# Tuning an antibody Fv against a SpoVT-AbrB domain protein

The starting design is an antibody Fv with a heavy chain (HC) and a light chain (LC): VH: EVQLVESGGGLVQPGGSLRLSCAASGLTSSVYTESWVRQAPGKGLEWVSVFGTGNYTANADSVKGRFTISRDNSKNTLYLQMNSLRAEDTAVYYCARDDLLTAETVWGQGTTVTVSS VL: DIQMTQSPSSLSASVGDRVTITCRASQSKNITVNWYQQKPGKAPKLLIYADSNLQSGVPSRFSGSGSGTDFTLTISSLQPEDFAIYYCQEDRLGSLETTFGPGTKVDIK

Its target is a SpoVT-AbrB domain-containing protein from Actinomycetes: MSDRQDDGIVRHGDWIGIGNEFTGVRLRKVFTPQGERLEIEVPKRGYRILLDAMQLEIVAAQDPERFSELFAVQFGSDEEDGN

Backbone model:
Amino acid sequence: MSDRQDDGIVRHGDWIGIGNEFTGVRLRKVFTPQGERLEIEVPKRGYRILLDAMQLEIVAAQDPERFSELFAVQFGSDEEDGN
Amino acid sequence: EVQLVESGGGLVQPGGSLRLSCAASGLTSSVYTESWVRQAPGKGLEWVSVFGTGNYTANADSVKGRFTISRDNSKNTLYLQMNSLRAEDTAVYYCARDDLLTAETVWGQGTTVTVSS
Amino acid sequence: DIQMTQSPSSLSASVGDRVTITCRASQSKNITVNWYQQKPGKAPKLLIYADSNLQSGVPSRFSGSGSGTDFTLTISSLQPEDFAIYYCQEDRLGSLETTFGPGTKVDIK
């Protein structure tokens, strides 16, 4: 995997892959000049984000239903556009 | 290097059955999907069936109830059992494998199914 | 259900021309698009995945772009080996089902 979009990454751990029947996600700890981040990537879809510890705390505080709501709002394909 | 080889195609009468095989070698990832995609003579590509991690499967509406996708993990081989074949199932059948952790995609060279009297 | 269309259905262009092929999806959310090249008698070859990412080993004259429902494959300087049929394919989050566009035939003149 190329590191062409490293966002200032100076070093990193190894990838950990998590998958189910629908998708594959990989993640790793990275070190930037501003601190530690978790890099999360869905290569098949081109999604990528770096999260810091405060953002990860927010994630850990969510009920799992919150992510189902996010999915329906952000990625719901059963509704008309603009609704 | 991942390589896929299809086999099992041939000439069959309407209403007949065939089982296609797709043998894989060089596998390097445990998170992937495997698919059958067909192409009728002179026509475009049509998705037929998919086998996902955790034994999830789905079939296109045009073949639902007639085709069954399955996998033998000990042989790294994907199968497509095709029953109640119709003339419109005549096509080259490709298998394809998508690595979900790297986005690499590999296709076989295809096996030809002809459904004719 | 997602339906994909492609435009044009065929085109003829000269070596060195810039070629643009458009793919349109019937809905805009949760979709990324892949582009394939297929030469006669051969299996499809992946060129572009997730809208704009160039597959390893694919020449840099190929590029992809798009947003919403409209996606584009561009060949910046057409070469003789680019004579082929080009297909778009949609991928959706939460589904393993996929739809190919009907294809665009590119002839070199």

Structures and binding outcomes here are computed predictions, with nothing measured experimentally. Numbering is sequential along each chain, and residues without HC or LC belong to the target.

CDR-H3 lays HC L101 across strand residues G17, G24 and V25. HC D98 and LC D91 form salt bridges with K44 in a target loop, while LC N30 and LC L93 reach helix residue F75.

## LC K29->F + LC N53->R + LC L93->E

What comes of changing every light-chain CDR? The modelled interaction gets stronger, making this the parent sequence, on which further trials build. LC F29 trades G76 for aromatic F75. LC R53 newly pairs with E41 and hydrogen-bonds to the G46 backbone. LC E93 leaves R45 and F71 but hydrogen-bonds to Y47. The credit cannot be divided.

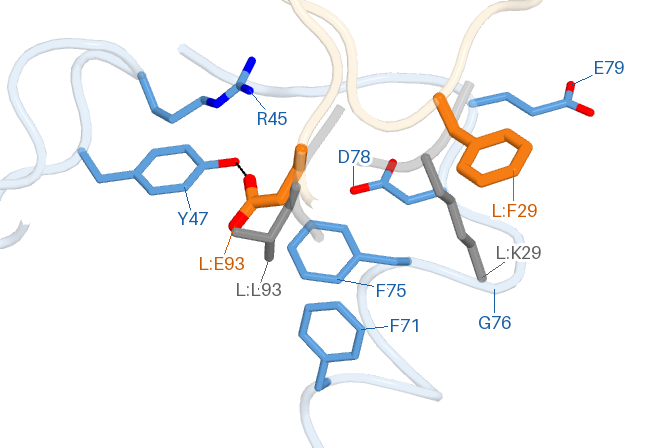
LC L93->E + LC K29->F (old side chains gray, new orange) with target residues including Y47 and F75 (blue). Each close-up shows one of several predicted models, with close polar atoms joined by dashes; the text goes by what most predictions agree on, which may be fewer bonds.

## LC S28->A + LC E93->V

What if two polar side chains turn nonpolar? The prediction holds level, and the parent sequence stays. LC V93 exchanges Y47 and F75 for R45 and F71, perhaps an even trade. LC position 28 makes no lasting contact either way.

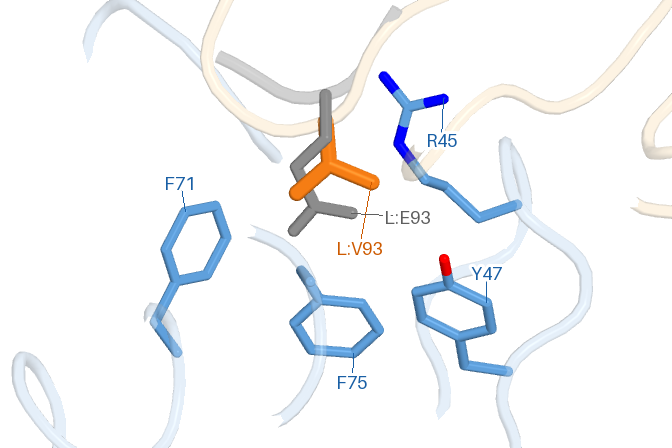
LC E93->V with R45, Y47, F71 and F75.

## LC A50->Q

Does glutamine suit this CDR-L2 site? It is computed to be unfavorable and is dropped. It adds a hydrogen bond to alanine's contact with R45, but LC R53 loses its bonds to E41 and G46, suggesting that the longer side chain disturbs its neighbor.

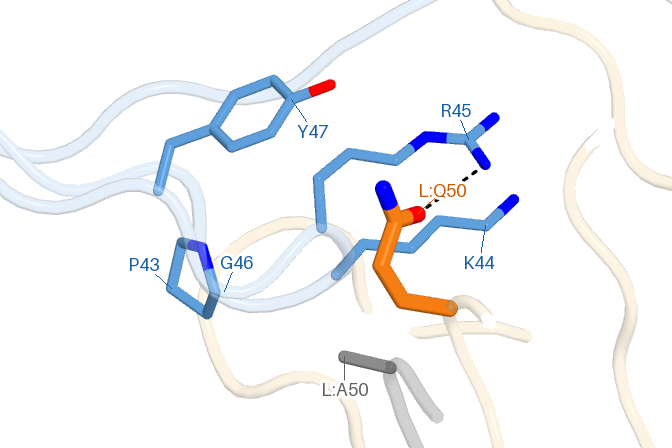
LC A50->Q with R45 and G46.

## LC T32->V

What does swapping hydroxyl for methyl do in CDR-L1? It strengthens the modelled interaction and is kept. A hydrogen bond to R45 becomes nonpolar contact, plausibly with arginine's hydrocarbon stem. The gain comes despite lost bonds from LC D91 to K44 and LC E93 to Y47.

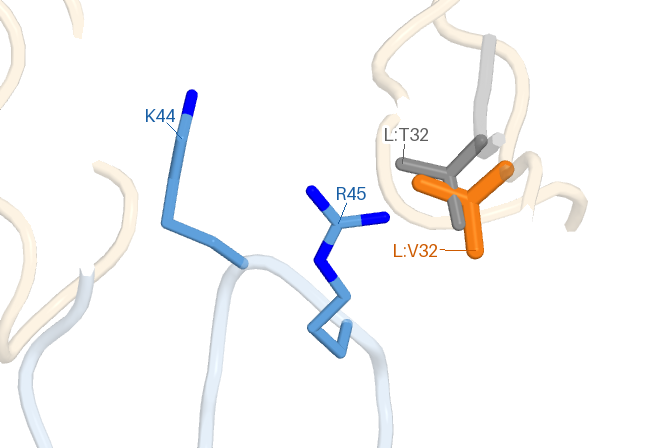
LC T32->V with K44 and R45.

## HC D98->N + LC Y49->W

How do an amide in CDR-H3 and a larger framework ring fare? The modelled interaction gets much weaker, so neither stays. LC W49 meets P43 as tyrosine does, but neutral HC N98 loses the K44 salt bridge, the likelier cause.

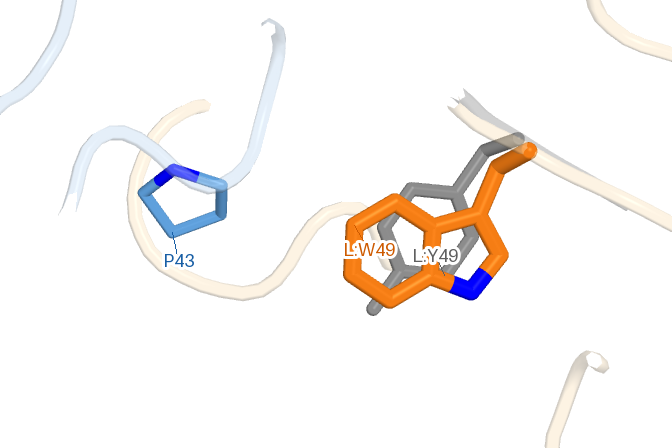
LC Y49->W with P43.

## HC G52->A + HC Y56->K

What about a methyl and a positive charge in CDR-H2? The pair is computed to be favorable and joins the parent sequence. HC A52 gains contact with E21, while HC K56 keeps E21 and releases F22. Lysine may complement the acidic E21, though no salt bridge appears.

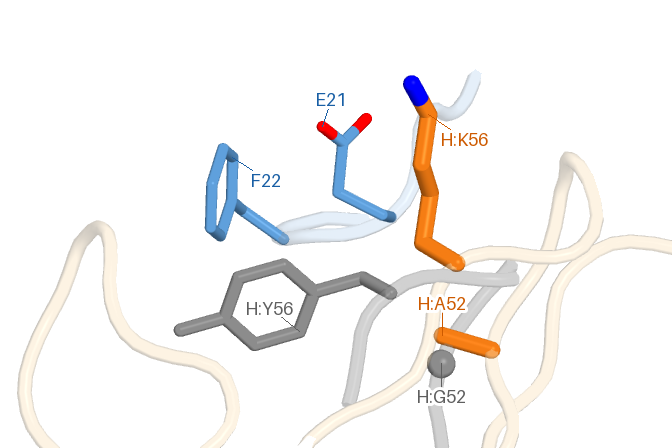
HC G52->A + HC Y56->K with E21 and F22.

## HC L100->D + LC S28->T + LC G94->A

Does another CDR-H3 acid, with two added methyls, matter? Predicted binding is about the same, and the set is left behind. HC D100 gives up T23 for a K44 salt bridge, possibly a balanced exchange. Both LC positions remain marginal to the interface.

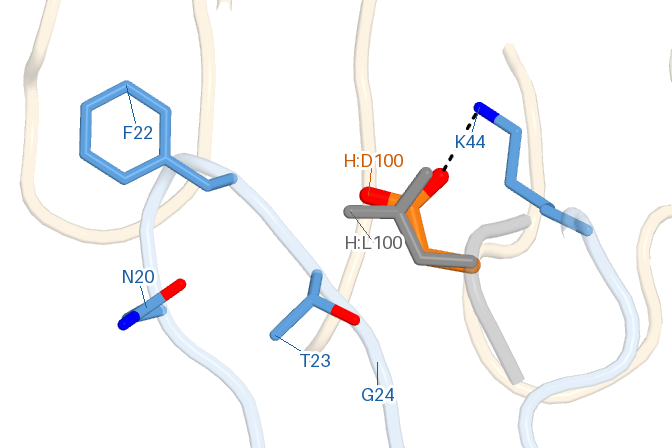
HC L100->D with T23 and K44.

## HC L100->I + HC T102->G + LC G94->A + LC L96->Y

What follows from reshaping both CDR3 loops? The set is computed to be strongly unfavorable and is discarded. The pose shifts: HC I100 moves from T23 and K44 toward G24–R26 and P43, and HC L101 loses G17. New hydrogen bonds from LC Y96 to the N20 and T23 backbone apparently cannot compensate.

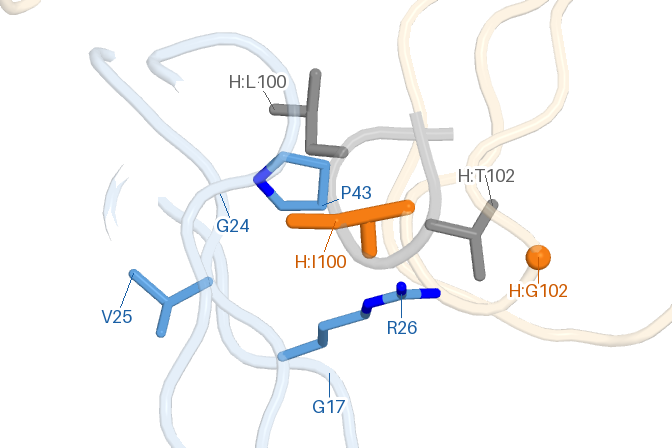
HC L100->I + HC T102->G with G24, R26 and P43, the old binder laid onto the new pose.

## LC N30->G

What if this CDR-L1 side chain disappears? The modelled interaction hardly changes, so asparagine stays. Contact with F75 goes, but the backbone hydrogen bond with R45 survives, which may explain the tolerance.

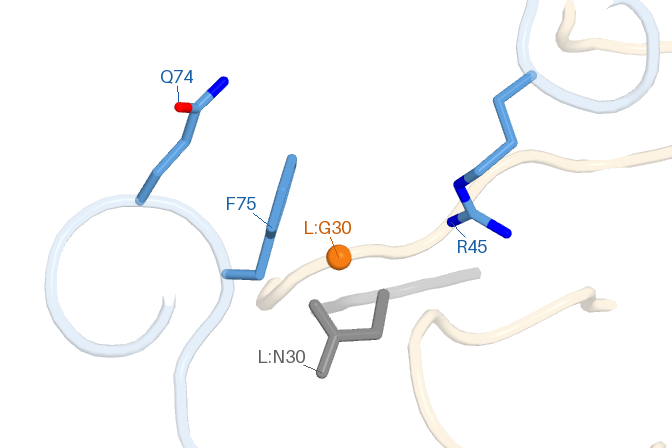
LC N30->G with R45 and F75.

## LC I31->L

Does branching matter next door? The computed effect is neutral, and isoleucine remains. Either side chain only grazes R45.

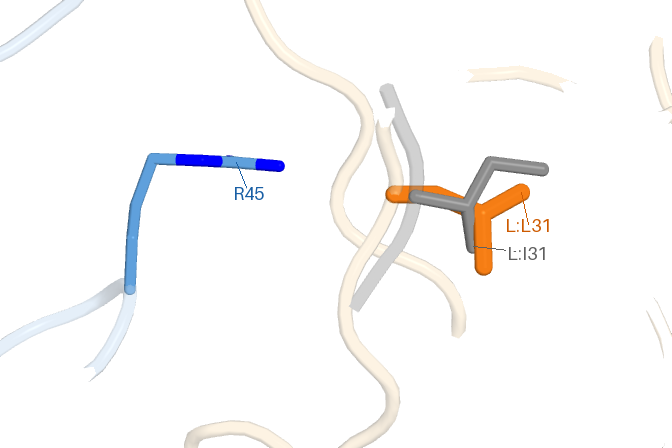
LC I31->L with R45.

## LC F29->L

How does leucine compare with the CDR-L1 ring? The prediction is level, leaving the parent sequence unchanged. Contact with F75 disappears, suggesting that it contributes little from this position.

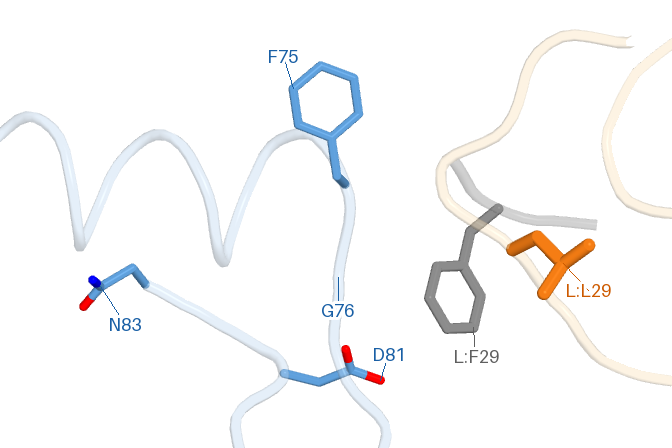
LC F29->L with F75 and G76.

## LC I31->H + LC D91->V

What of histidine in CDR-L1 and valine in CDR-L3? The modelled interaction weakens, and both are dropped. LC H31 still only brushes R45. LC V91 retains the backbone hydrogen bond with R45 but, being uncharged, loses the salt bridge.

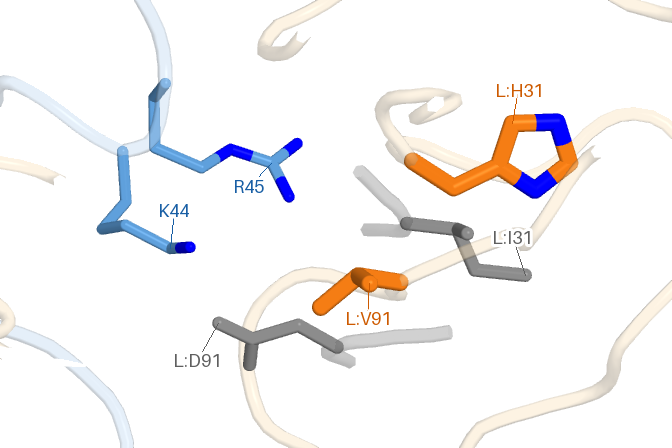
LC I31->H + LC D91->V with K44 and R45.

## HC A103->V + LC D91->N

And if that acid becomes an amide, alongside a CDR-H3 valine? This is also computed to be unfavorable and is not kept. HC V103 preserves contact with P43 and K44, while LC N91 loses the R45 salt bridge. That shared loss points to the charge, although neither trial isolates it.

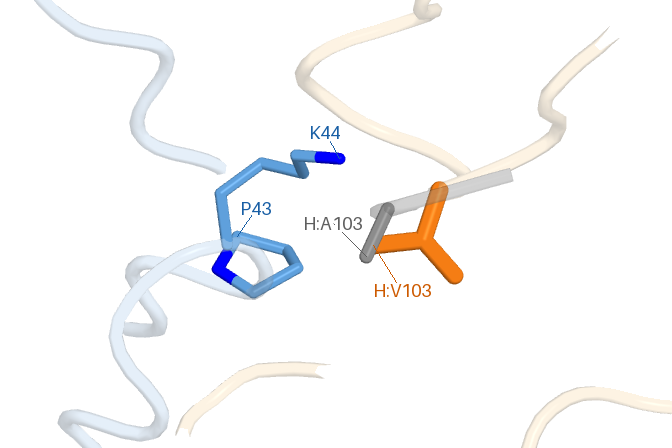
HC A103->V with P43 and K44.

## HC D99->G + HC T102->I + LC N30->F

What happens when three polar CDR residues are replaced? The modelled interaction gets far weaker, and the set is rejected. In the parent sequence, both HC residues skirt the target and LC N30 meets R45 and F75. The variant cannot be placed reliably, so contacts offer no explanation.

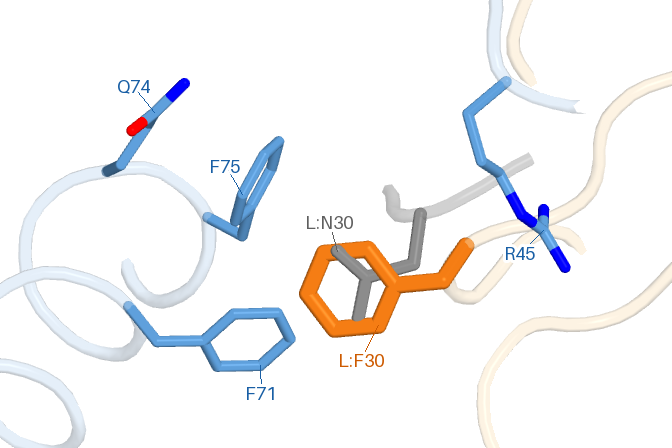
LC N30->F with R45, F71 and F75.

## HC S29->H + HC E34->M + HC T53->L + LC E97->T

How does this scattered set fare? It is computed to be favorable and becomes the parent sequence. In CDR-H2, the larger HC L53 extends contact from N20 to G19. The other positions have no stable target contact before or after, though removing two acids could help indirectly.

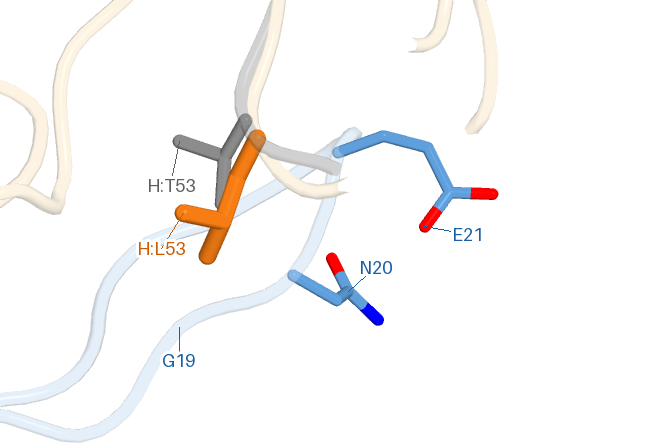
HC T53->L with G19 and N20.

## HC L101->I

Does branching matter in CDR-H3? Here the modelled interaction gets weaker, so leucine stays. Isoleucine keeps the backbone hydrogen bond with R26 and leans on that residue, but loses G17 and V25. Leucine's shape probably fits this glycine-rich surface better.

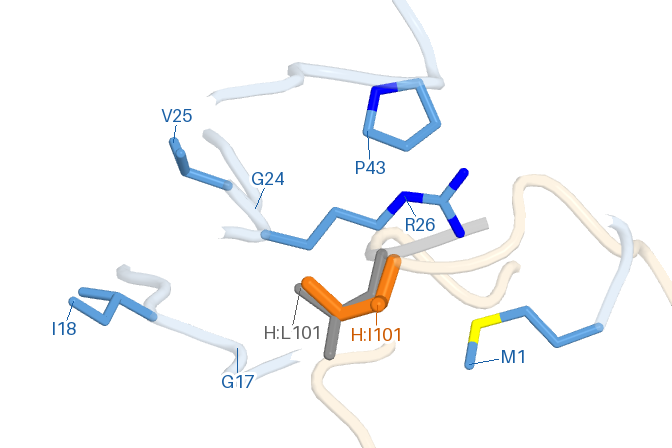
HC L101->I with G17, V25 and R26.

## HC L101->T + LC F29->V

What about smaller residues here and in CDR-L1? They weaken the modelled interaction and are set aside. HC T101 loses G17 and V25, as isoleucine does, and LC V29 gives up faint contact with F75 and G76.

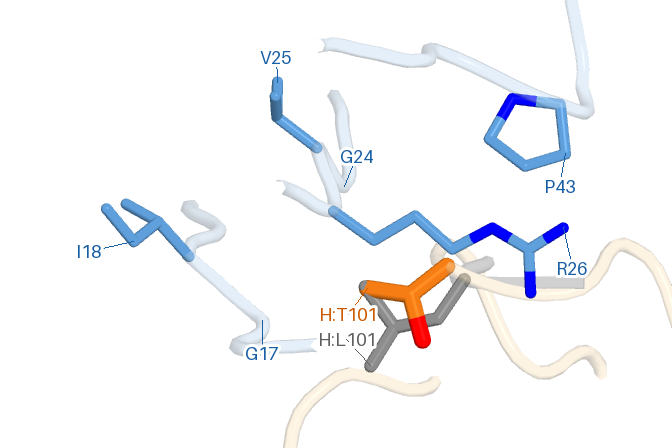
HC L101->T with G17, G24 and V25.

## HC L101->R + HC T102->M + LC N30->L + LC A50->H

How does the interface take bulkier side chains? They are computed to be highly unfavorable and are not adopted. No dependable pose emerges, so the cause is uncertain. Arginine may suit leucine's site on G17, G24 and V25 poorly, and histidine may crowd R45.

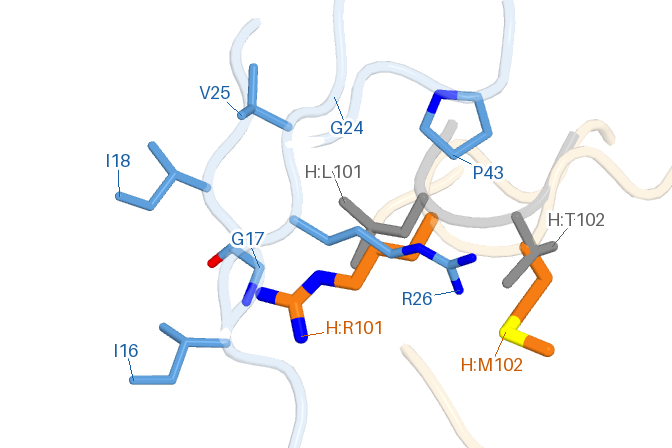
HC L101->R + HC T102->M with G17, V25 and R26, the variant laid onto the earlier pose.

## What this target wants from a binder

The best design, predicted to bind far better than the start, is: VH: EVQLVESGGGLVQPGGSLRLSCAASGLTHSVYTMSWVRQAPGKGLEWVSVFALGNKTANADSVKGRFTISRDNSKNTLYLQMNSLRAEDTAVYYCARDDLLTAETVWGQGTTVTVSS VL: DIQMTQSPSSLSASVGDRVTITCRASQSFNIVVNWYQQKPGKAPKLLIYADSRLQSGVPSRFSGSGSGTDFTLTISSLQPEDFAIYYCQEDREGSLTTTFGPGTKVDIK

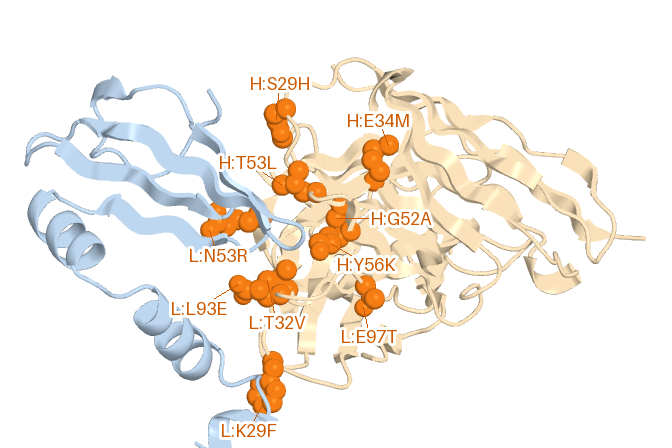
The final complex, target pale blue and binder pale orange, with side chains that differ from the start as orange spheres.

It carries HC S29->H + E34->M + G52->A + T53->L + Y56->K on the heavy chain, and LC K29->F + T32->V + N53->R + L93->E + E97->T on the light.

The predictions favor acids at HC 98 and LC 91 facing K44 and R45, with compact nonpolar LC V32 and LC A50 against R45. On the strands, they favor leucine at HC 101. HC A52, HC L53 and HC K56 along G19–E21, and LC R53 at G46, are supported only as parts of combinations. LC positions 29, 30 and 93, near the helix, tolerate some change.

The predictions argue against neutralizing those acids, enlarging LC A50, putting beta-branched residues at HC 101, or remodelling several CDR-H3 positions at once.